The surface this antibody Fv covers belongs to the molybdopterin synthase sulfur carrier subunit. It takes in helices, a short stretch of strand and the loops between them, with nonpolar side chains lying among charged ones.

Here is the target: MIKVLFFAQTRELVGVDELQLDGEFDTVEAVRCHLVAQEGKWDLALEEGKLLAAVNQSIVPLEHPIQSGDEVAFFPPVTGG

And here is our starting binder: VH: QVQLQESGPGLVKPSETLSLTCTVSGFSIDDHTWHWVRQAPGKGLEWLGVIYPFGRTTYNTPFTSRLTISVDTSKNQFSLKLSSVTAADTAVYYCARDEERALAHWGQGTLVTVSS VL: EIVLTQSPDFQSVTPKEKVTITCRASQSVDNLLHWYQQKPDQSPKLLIKHASTLQSGIPSRFSGSGSGTDFTLTINSLEAEDAATYYCQQDFGKWDTFGQGTKLEIK

Folding the sequences together gives this model.
Amino acid sequence: MIKVLFFAQTRELVGVDELQLDGEFDTVEAVRCHLVAQEGKWDLALEEGKLLAAVNQSIVPLEHPIQSGDEVAFFPPVTGG
Amino acid sequence: QVQLQESGPGLVKPSETLSLTCTVSGFSIDDHTWHWVRQAPGKGLEWLGVIYPFGRTTYNTPFTSRLTISVDTSKNQFSLKLSSVTAADTAVYYCARDEERALAHWGQGTLVTVSS
Amino acid sequence: EIVLTQSPDFQSVTPKEKVTITCRASQSVDNLLHWYQQKPDQSPKLLIKHASTLQSGIPSRFSGSGSGTDFTLTINSLEAEDAATYYCQQDFGKWDTFGQGTKLEIK
């Protein structure tokens, strides 16, 4: 189980604060791809190159490994507001 | 409080275009995501499509060639047009507002009958 | 397209009993599954969003559980006013889909 959090404009575009993932994901990028593959609200909100990520409150690159129980956050490079 | 009200003709002839409008009060239409859902008599709910705040639309696969969803911000309305209708398009049509990915607010529905 | 299959299609139940309705998705929808109640001649009403979050104004006898592909709506101690058709809906995929519905009647 991976918890995904969305902040700032990313949260507004996705439409939810958080998501519980069902499945196993090796990296933050695997999570992003899982969501983006569904298109709709996902692909514009999570566009590569316009997105920062954190794992357990530490900013990381998208290639960063993750494991069950981790908390992954997505947010824009310029914090809202 | 949010209120949604569907309006349009209750009877449409086969091969013509079904046209409905949803009038929204309590919220600006520009900043929200809006859906159309229908229900044929005695049947389940069928999702038709969605329009997002930035104008992007997504239509259910059977309707991609016939369905148009649009927004009129000056009237705080969004609309549905379904072309080339048949009797299979007879249904109650609902407009709905997306809230945190769920359809939290629904209009009361309007019956559209497709008949000669 | 993500297909949602509800079970049962129909159930006749006695007041005060526990009722369980299931929804199975053809692929994972994570927790983006929602439950609606629709009474005759009324619009659907959102009961539960995100698999388990009970909506304001909905009685606490309703609860939801599950994630991924298998979801359950539970009504503890059924009341007569709960006679309705219940739908699950997902909005994880590109296209939203509804389950076929489960009709509950009171004996």

Every structure and binding outcome we discuss is computed, not measured. H: and L: mark the binder's heavy and light chains, each numbered sequentially, and residues without a prefix are the target's. We compare each variant with the parent sequence, the best design so far.

At the outset, the heavy chain reaches L13, V16 and K41, while the light chain lies along L19 to D22 and around W42.

## Variant 1: L:K94->T

We begin in CDR-L3. From what the model says, L:K94->T likely has no real effect on binding. Threonine keeps a backbone hydrogen bond to Q38 but gives up lysine's salt bridge with E39. A new bridge between L:D96 and K41 may compensate. We keep lysine.

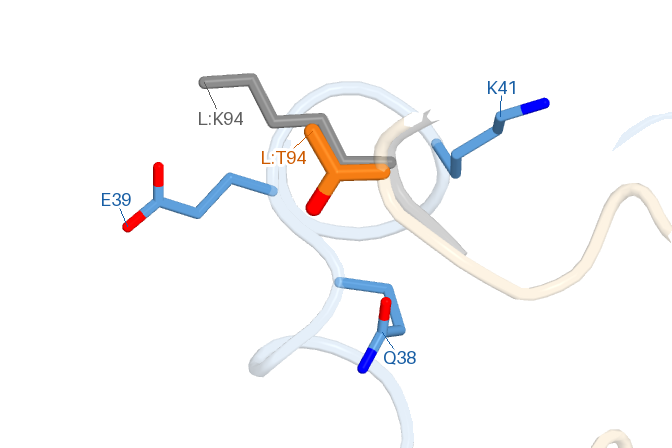
L:K94->T beside Q38, E39 and K41, with the old side chain gray, the new one orange and target residues blue. Dashes in these pictures mark polar contacts in a single prediction; the text goes by what most predictions agree on, which may be fewer bonds.

## Variant 2: H:R101->Y

Our model estimates that H:R101->Y, in CDR-H3, diminishes binding. Arginine hydrogen-bonds to the V14 backbone and rests against V16, K41 and W42. Tyrosine keeps V16 and bonds to D17, but leaving K41 and W42 may be costly. L:D30 also loses its hydrogen bonds.

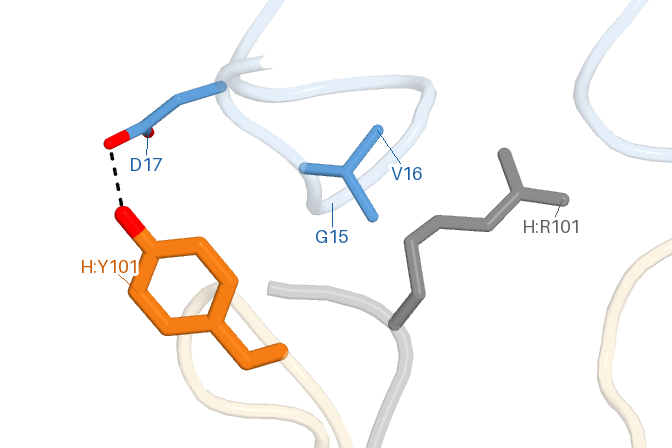
H:R101->Y near G15, V16 and D17, with the old binder laid onto the new pose.

## Variant 3: L:G93->Y

Once L:G93->Y is made, the predicted interaction is about as strong as in the parent sequence. This CDR-L3 glycine only grazes Q38, whereas tyrosine leans on it. Losses elsewhere, including H:R101 against V16, may cancel that gain. Glycine stays.

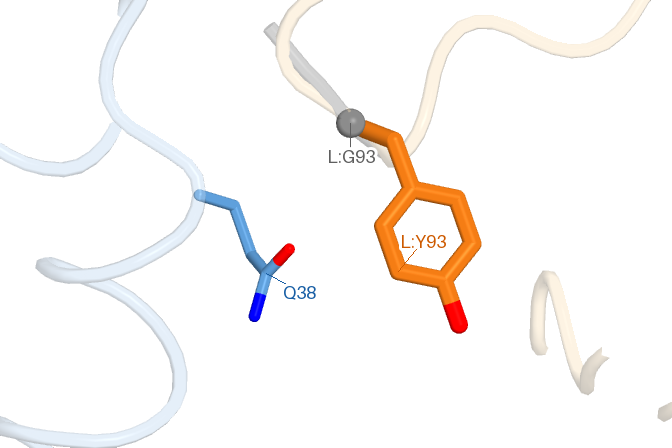
L:G93->Y next to Q38.

## Variant 4: H:R101->Y and L:G93->H

Introducing H:R101->Y with L:G93->H decreases the predicted affinity. The model cannot place this binder reliably, so contacts offer no explanation. The tyrosine is already unfavorable alone, and histidine's share is unclear.

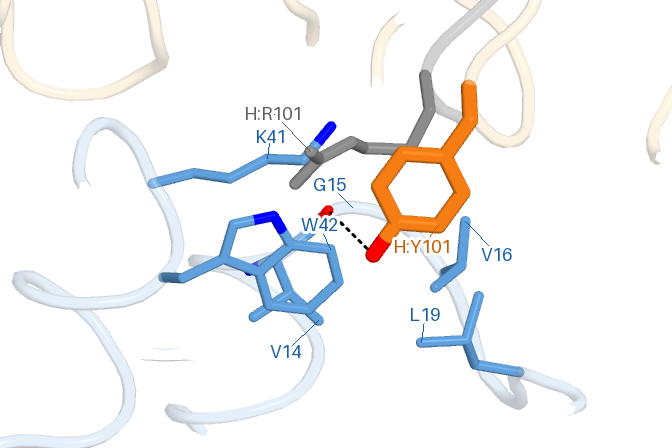
H:R101->Y with V14, V16, K41 and W42.

## Variant 5: L:D91->I and L:K94->R

The model says that L:D91->I with L:K94->R likely diminishes binding sharply. In the parent sequence, these CDR-L3 residues respectively brush K41 and pair with E39. The variant's pose is too uncertain to interpret, and we cannot separate the mutations' effects.

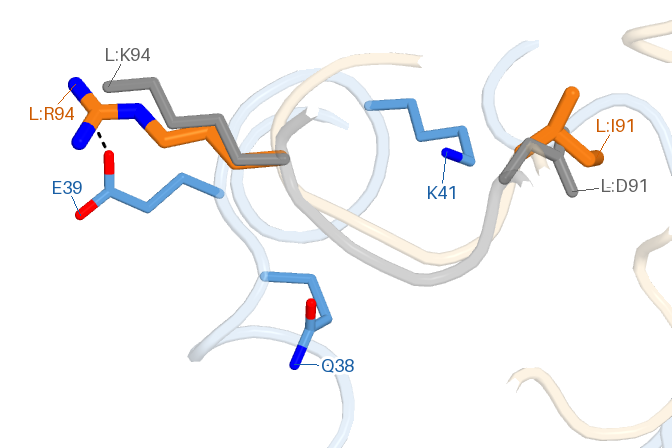
L:D91->I and L:K94->R with Q38, E39 and K41.

## Variant 6: L:F92->L

By our model's estimate, L:F92->L boosts binding. In CDR-L3, phenylalanine touches H34, L35, Q38 and W42. Leucine keeps just Q38 and W42, including the backbone hydrogen bond to W42. Lost contacts hardly explain a gain, though a smaller nonpolar side chain may fit more comfortably. This becomes the parent sequence.

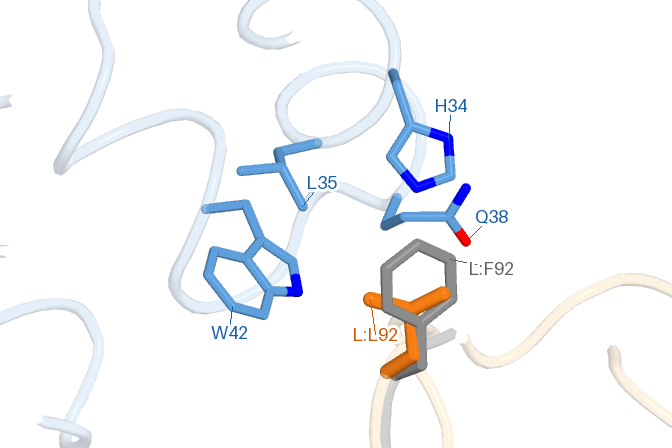
L:F92->L among H34, L35, Q38 and W42.

## Variant 7: L:S28->W

Once we make L:S28->W in CDR-L1, the modelled interaction is badly undermined. Serine scarcely reaches D22. Tryptophan lies against M1 and D22 and bonds to the Q20 backbone, but the binder shifts: L:D30 leaves L21, and H:R56 loses its bond to G40. The bulky ring probably disturbs the wider fit.

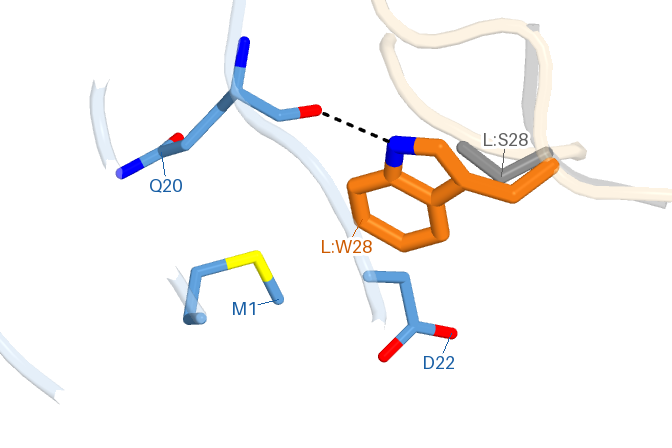
L:S28->W near M1, Q20 and D22, with the old binder laid onto the new pose.

## Variant 8: H:R101->V

Putting H:R101->V into the binder lowers its expected affinity. Arginine spans G15, V16, K41 and W42 and bonds to the V14 backbone, while valine retains only V16. It seems too short to cross this patch.

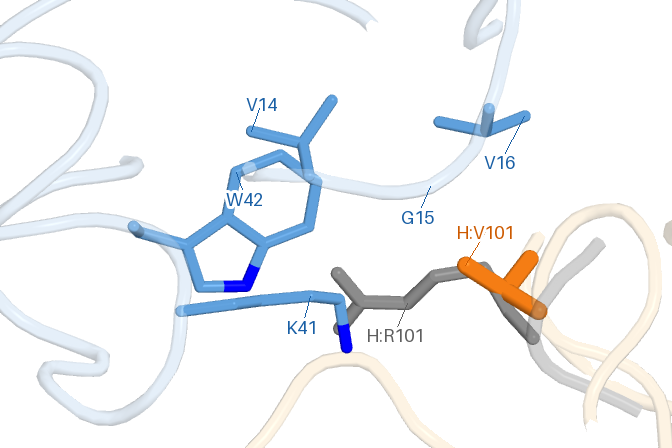
H:R101->V with V14, G15, V16, K41 and W42.

## Variant 9: L:L92->N

According to the model, L:L92->N likely weakens binding a great deal. Leucine sits against Q38 and W42, and with asparagine no dependable pose emerges. The side chains are similar in size, which suggests that polarity is the trouble beside W42.

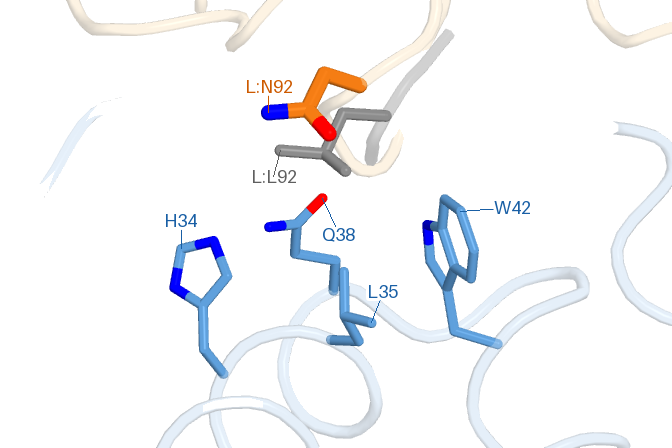
L:L92->N with H34, L35, Q38 and W42.

## Variant 10: H:Y52->D and L:D30->A

Our model estimates that H:Y52->D with L:D30->A leaves binding about the same. In CDR-H2, aspartate gives up tyrosine's contact with K41. In CDR-L1, alanine loses the hydrogen bonds to D22 and H34 but nestles against L19 and L21. Nonpolar packing may offset the losses. Neither mutation is carried forward.

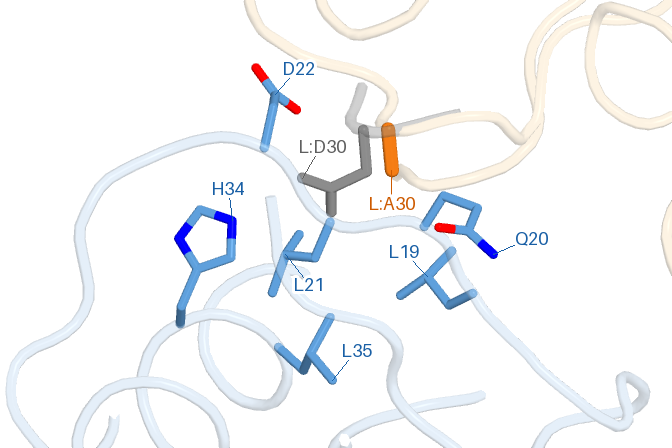
L:D30->A near L19, L21, D22 and H34.

## Variant 11: H:R101->L

With H:R101->L in place, the computed interaction is strengthened. Leucine loses the bond to V14 yet keeps G15, V16, K41 and W42, and H:E100 picks up a salt bridge with R11. The likely advantage is removing a positive charge beside K41 while preserving packing that tyrosine and valine both lose. We carry leucine forward.

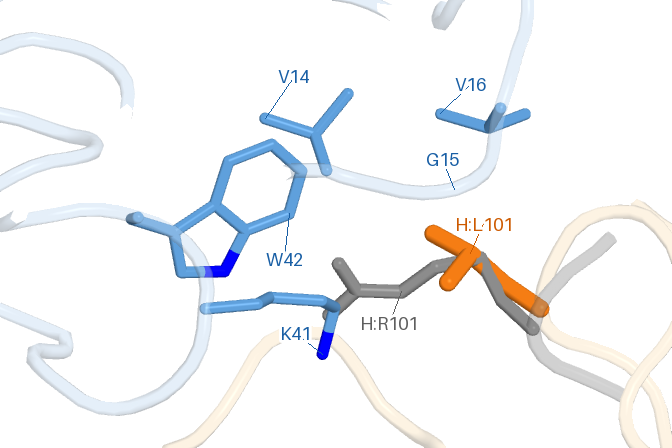
H:R101->L among V14, G15, V16, K41 and W42.

## Variant 12: H:F54->N and L:L92->W

Introducing H:F54->N with L:L92->W greatly decreases predicted affinity. In CDR-H2, asparagine touches L44 where phenylalanine covers L13. Tryptophan adds L21 and L35 to leucine's contacts, while H:E100 loses R11 and V16. Uncovering L13 or crowding the light chain site could each be responsible.

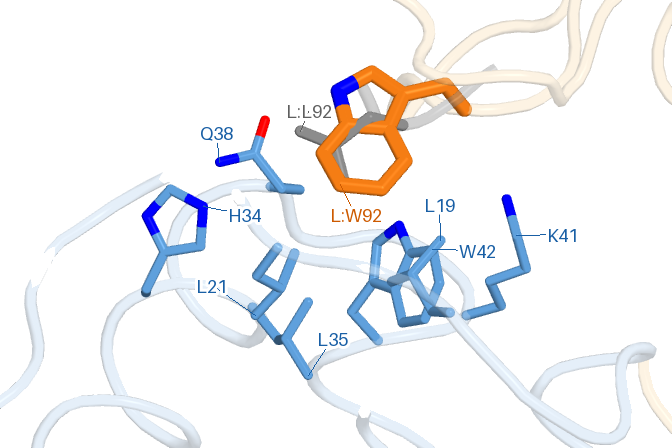
L:L92->W among L21, L35, Q38 and W42.

## Variant 13: L:S28->E

From what the model says, L:S28->E likely diminishes binding. Where serine makes only glancing contact, glutamate brings a negative charge close to D22, and L:D30 loses its bond to that residue's backbone. Repulsion is the plausible cause.

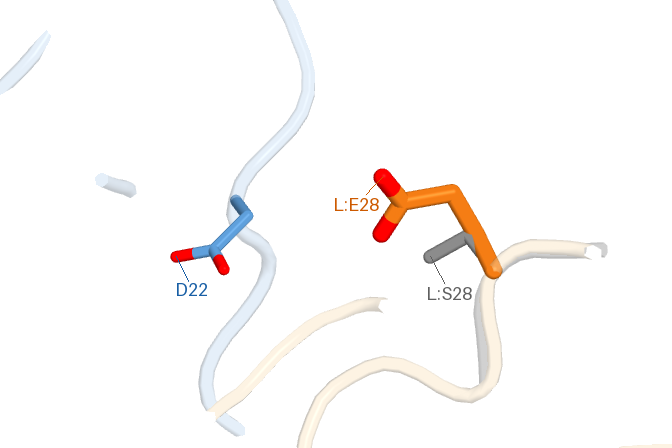
L:S28->E beside D22.

## Variant 14: H:T33->H and L:D91->T

We estimate from the model that H:T33->H with L:D91->T boosts binding. The CDR-H1 threonine has no lasting contact, whereas histidine reaches V14 and hydrogen-bonds to the L13 backbone. L:T91 keeps aspartate's backbone bond to K41. Histidine's reach is a tempting explanation, but neither mutation is tested alone. Both join the parent sequence.

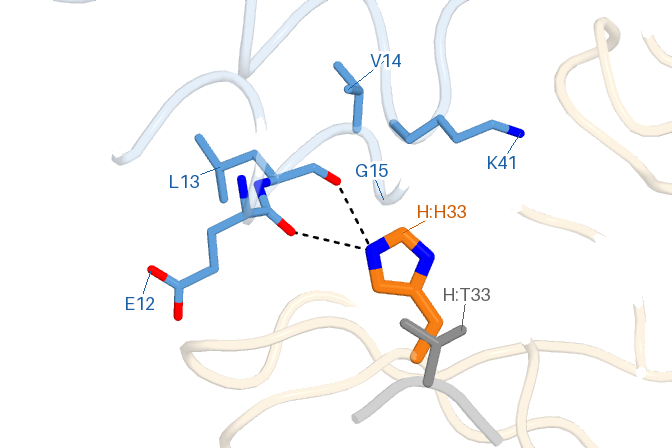
H:T33->H near E12, L13, V14 and G15.

## Variant 15: H:F54->Y and L:D30->M

Once H:F54->Y and L:D30->M are made, the predicted interaction is undermined. Tyrosine stays on L13 and adds a hydrogen bond to E12. Methionine keeps L19 and L21 but drops the bonds to D22 and H34, and H:R56 lets go of G40 and D43. Either mutation could account for the decline.

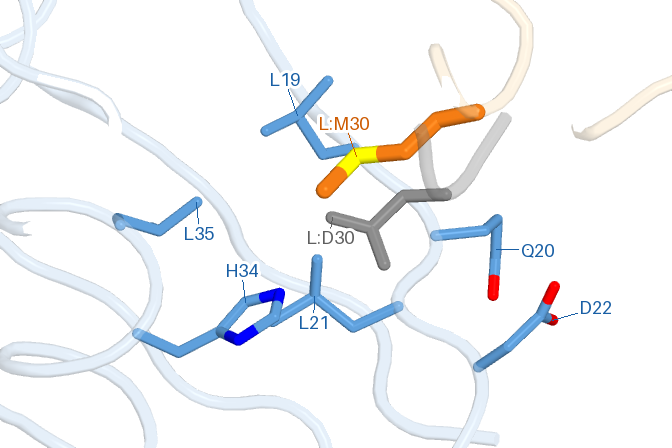
L:D30->M near L19, L21, D22 and H34.

## Variant 16: L:D30->Y

Introducing L:D30->Y cuts the expected affinity steeply. Tyrosine preserves contact with L19, L21 and H34 but loses the D22 backbone bond, and heavy chain bonds to G40 and D17 disappear. Since alanine is tolerated in variant 10 without the D22 bond, bulk is the likelier problem.

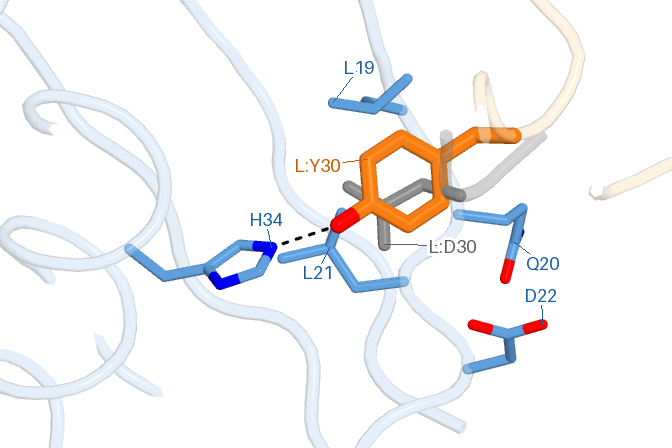
L:D30->Y with L19, L21, D22 and H34.

## Variant 17: H:Y52->V

The model suggests that H:Y52->V has little effect on binding. Tyrosine rests on K41, while valine finds no consistent partner. As in variant 10, that contact appears dispensable. The parent sequence stands.

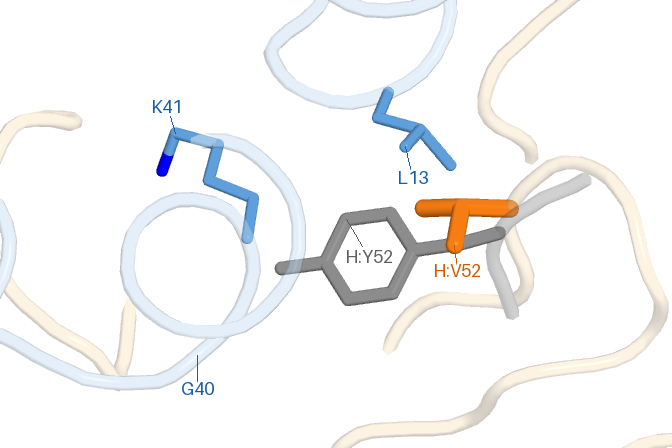
H:Y52->V with L13, G40 and K41.

## Variant 18: L:H50->L

Our model estimates that L:H50->L, in CDR-L2, does not appreciably change binding. Leucine settles against V16, which histidine only skims, and L19 trades L:D30 for L:N31. These adjustments seem to add little, so we keep histidine.

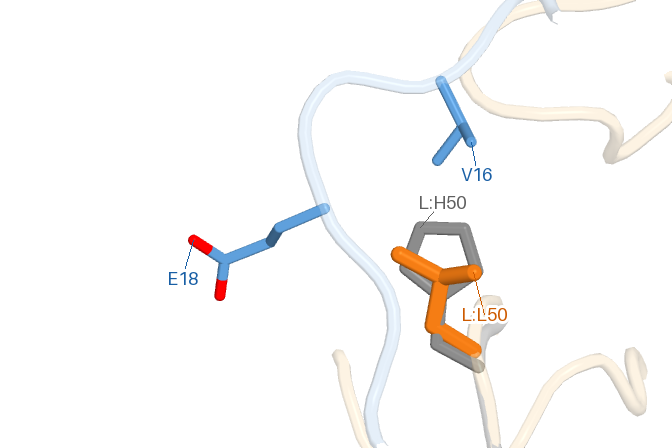
L:H50->L near V16 and E18.

## What this surface asks for

The best design overall is variant 14: VH: QVQLQESGPGLVKPSETLSLTCTVSGFSIDDHHWHWVRQAPGKGLEWLGVIYPFGRTTYNTPFTSRLTISVDTSKNQFSLKLSSVTAADTAVYYCARDEELALAHWGQGTLVTVSS VL: EIVLTQSPDFQSVTPKEKVTITCRASQSVDNLLHWYQQKPDQSPKLLIKHASTLQSGIPSRFSGSGSGTDFTLTINSLEAEDAATYYCQQTLGKWDTFGQGTKLEIK

It carries H:T33->H, H:R101->L, L:D91->T and L:F92->L. Its predicted binding is far better than the starting binder's, and the model is confident in its interface.

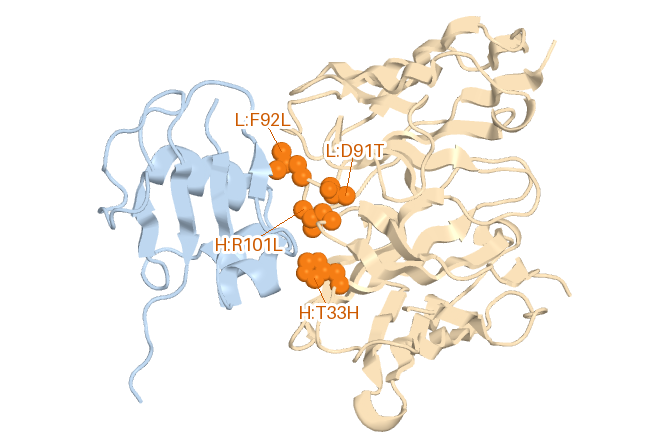
The whole final complex, with the target pale blue, the binder pale orange and side chains that differ from the start as orange spheres.

So what do the predictions favor? First, medium-sized nonpolar side chains around W42. H:L101 spans G15, V16, K41 and W42, where valine, tyrosine and arginine all do less well. L:L92 meets Q38 and W42, outperforming phenylalanine and especially asparagine.

Around that center, they favor H:H33 at the L13 backbone together with L:T91 at K41. The best design also keeps an aromatic H:F54 over L13, and salt bridges from H:E100 to R11 and H:R56 to D43, though none of these is tested alone. H:Y52, L:H50, L:G93 and L:K94 each tolerate a substitution without gain.

Finally, the predictions favor keeping L:S28 and L:D30 small. They argue against bulky rings at those positions, added negative charge beside D22, and a polar replacement for L:L92.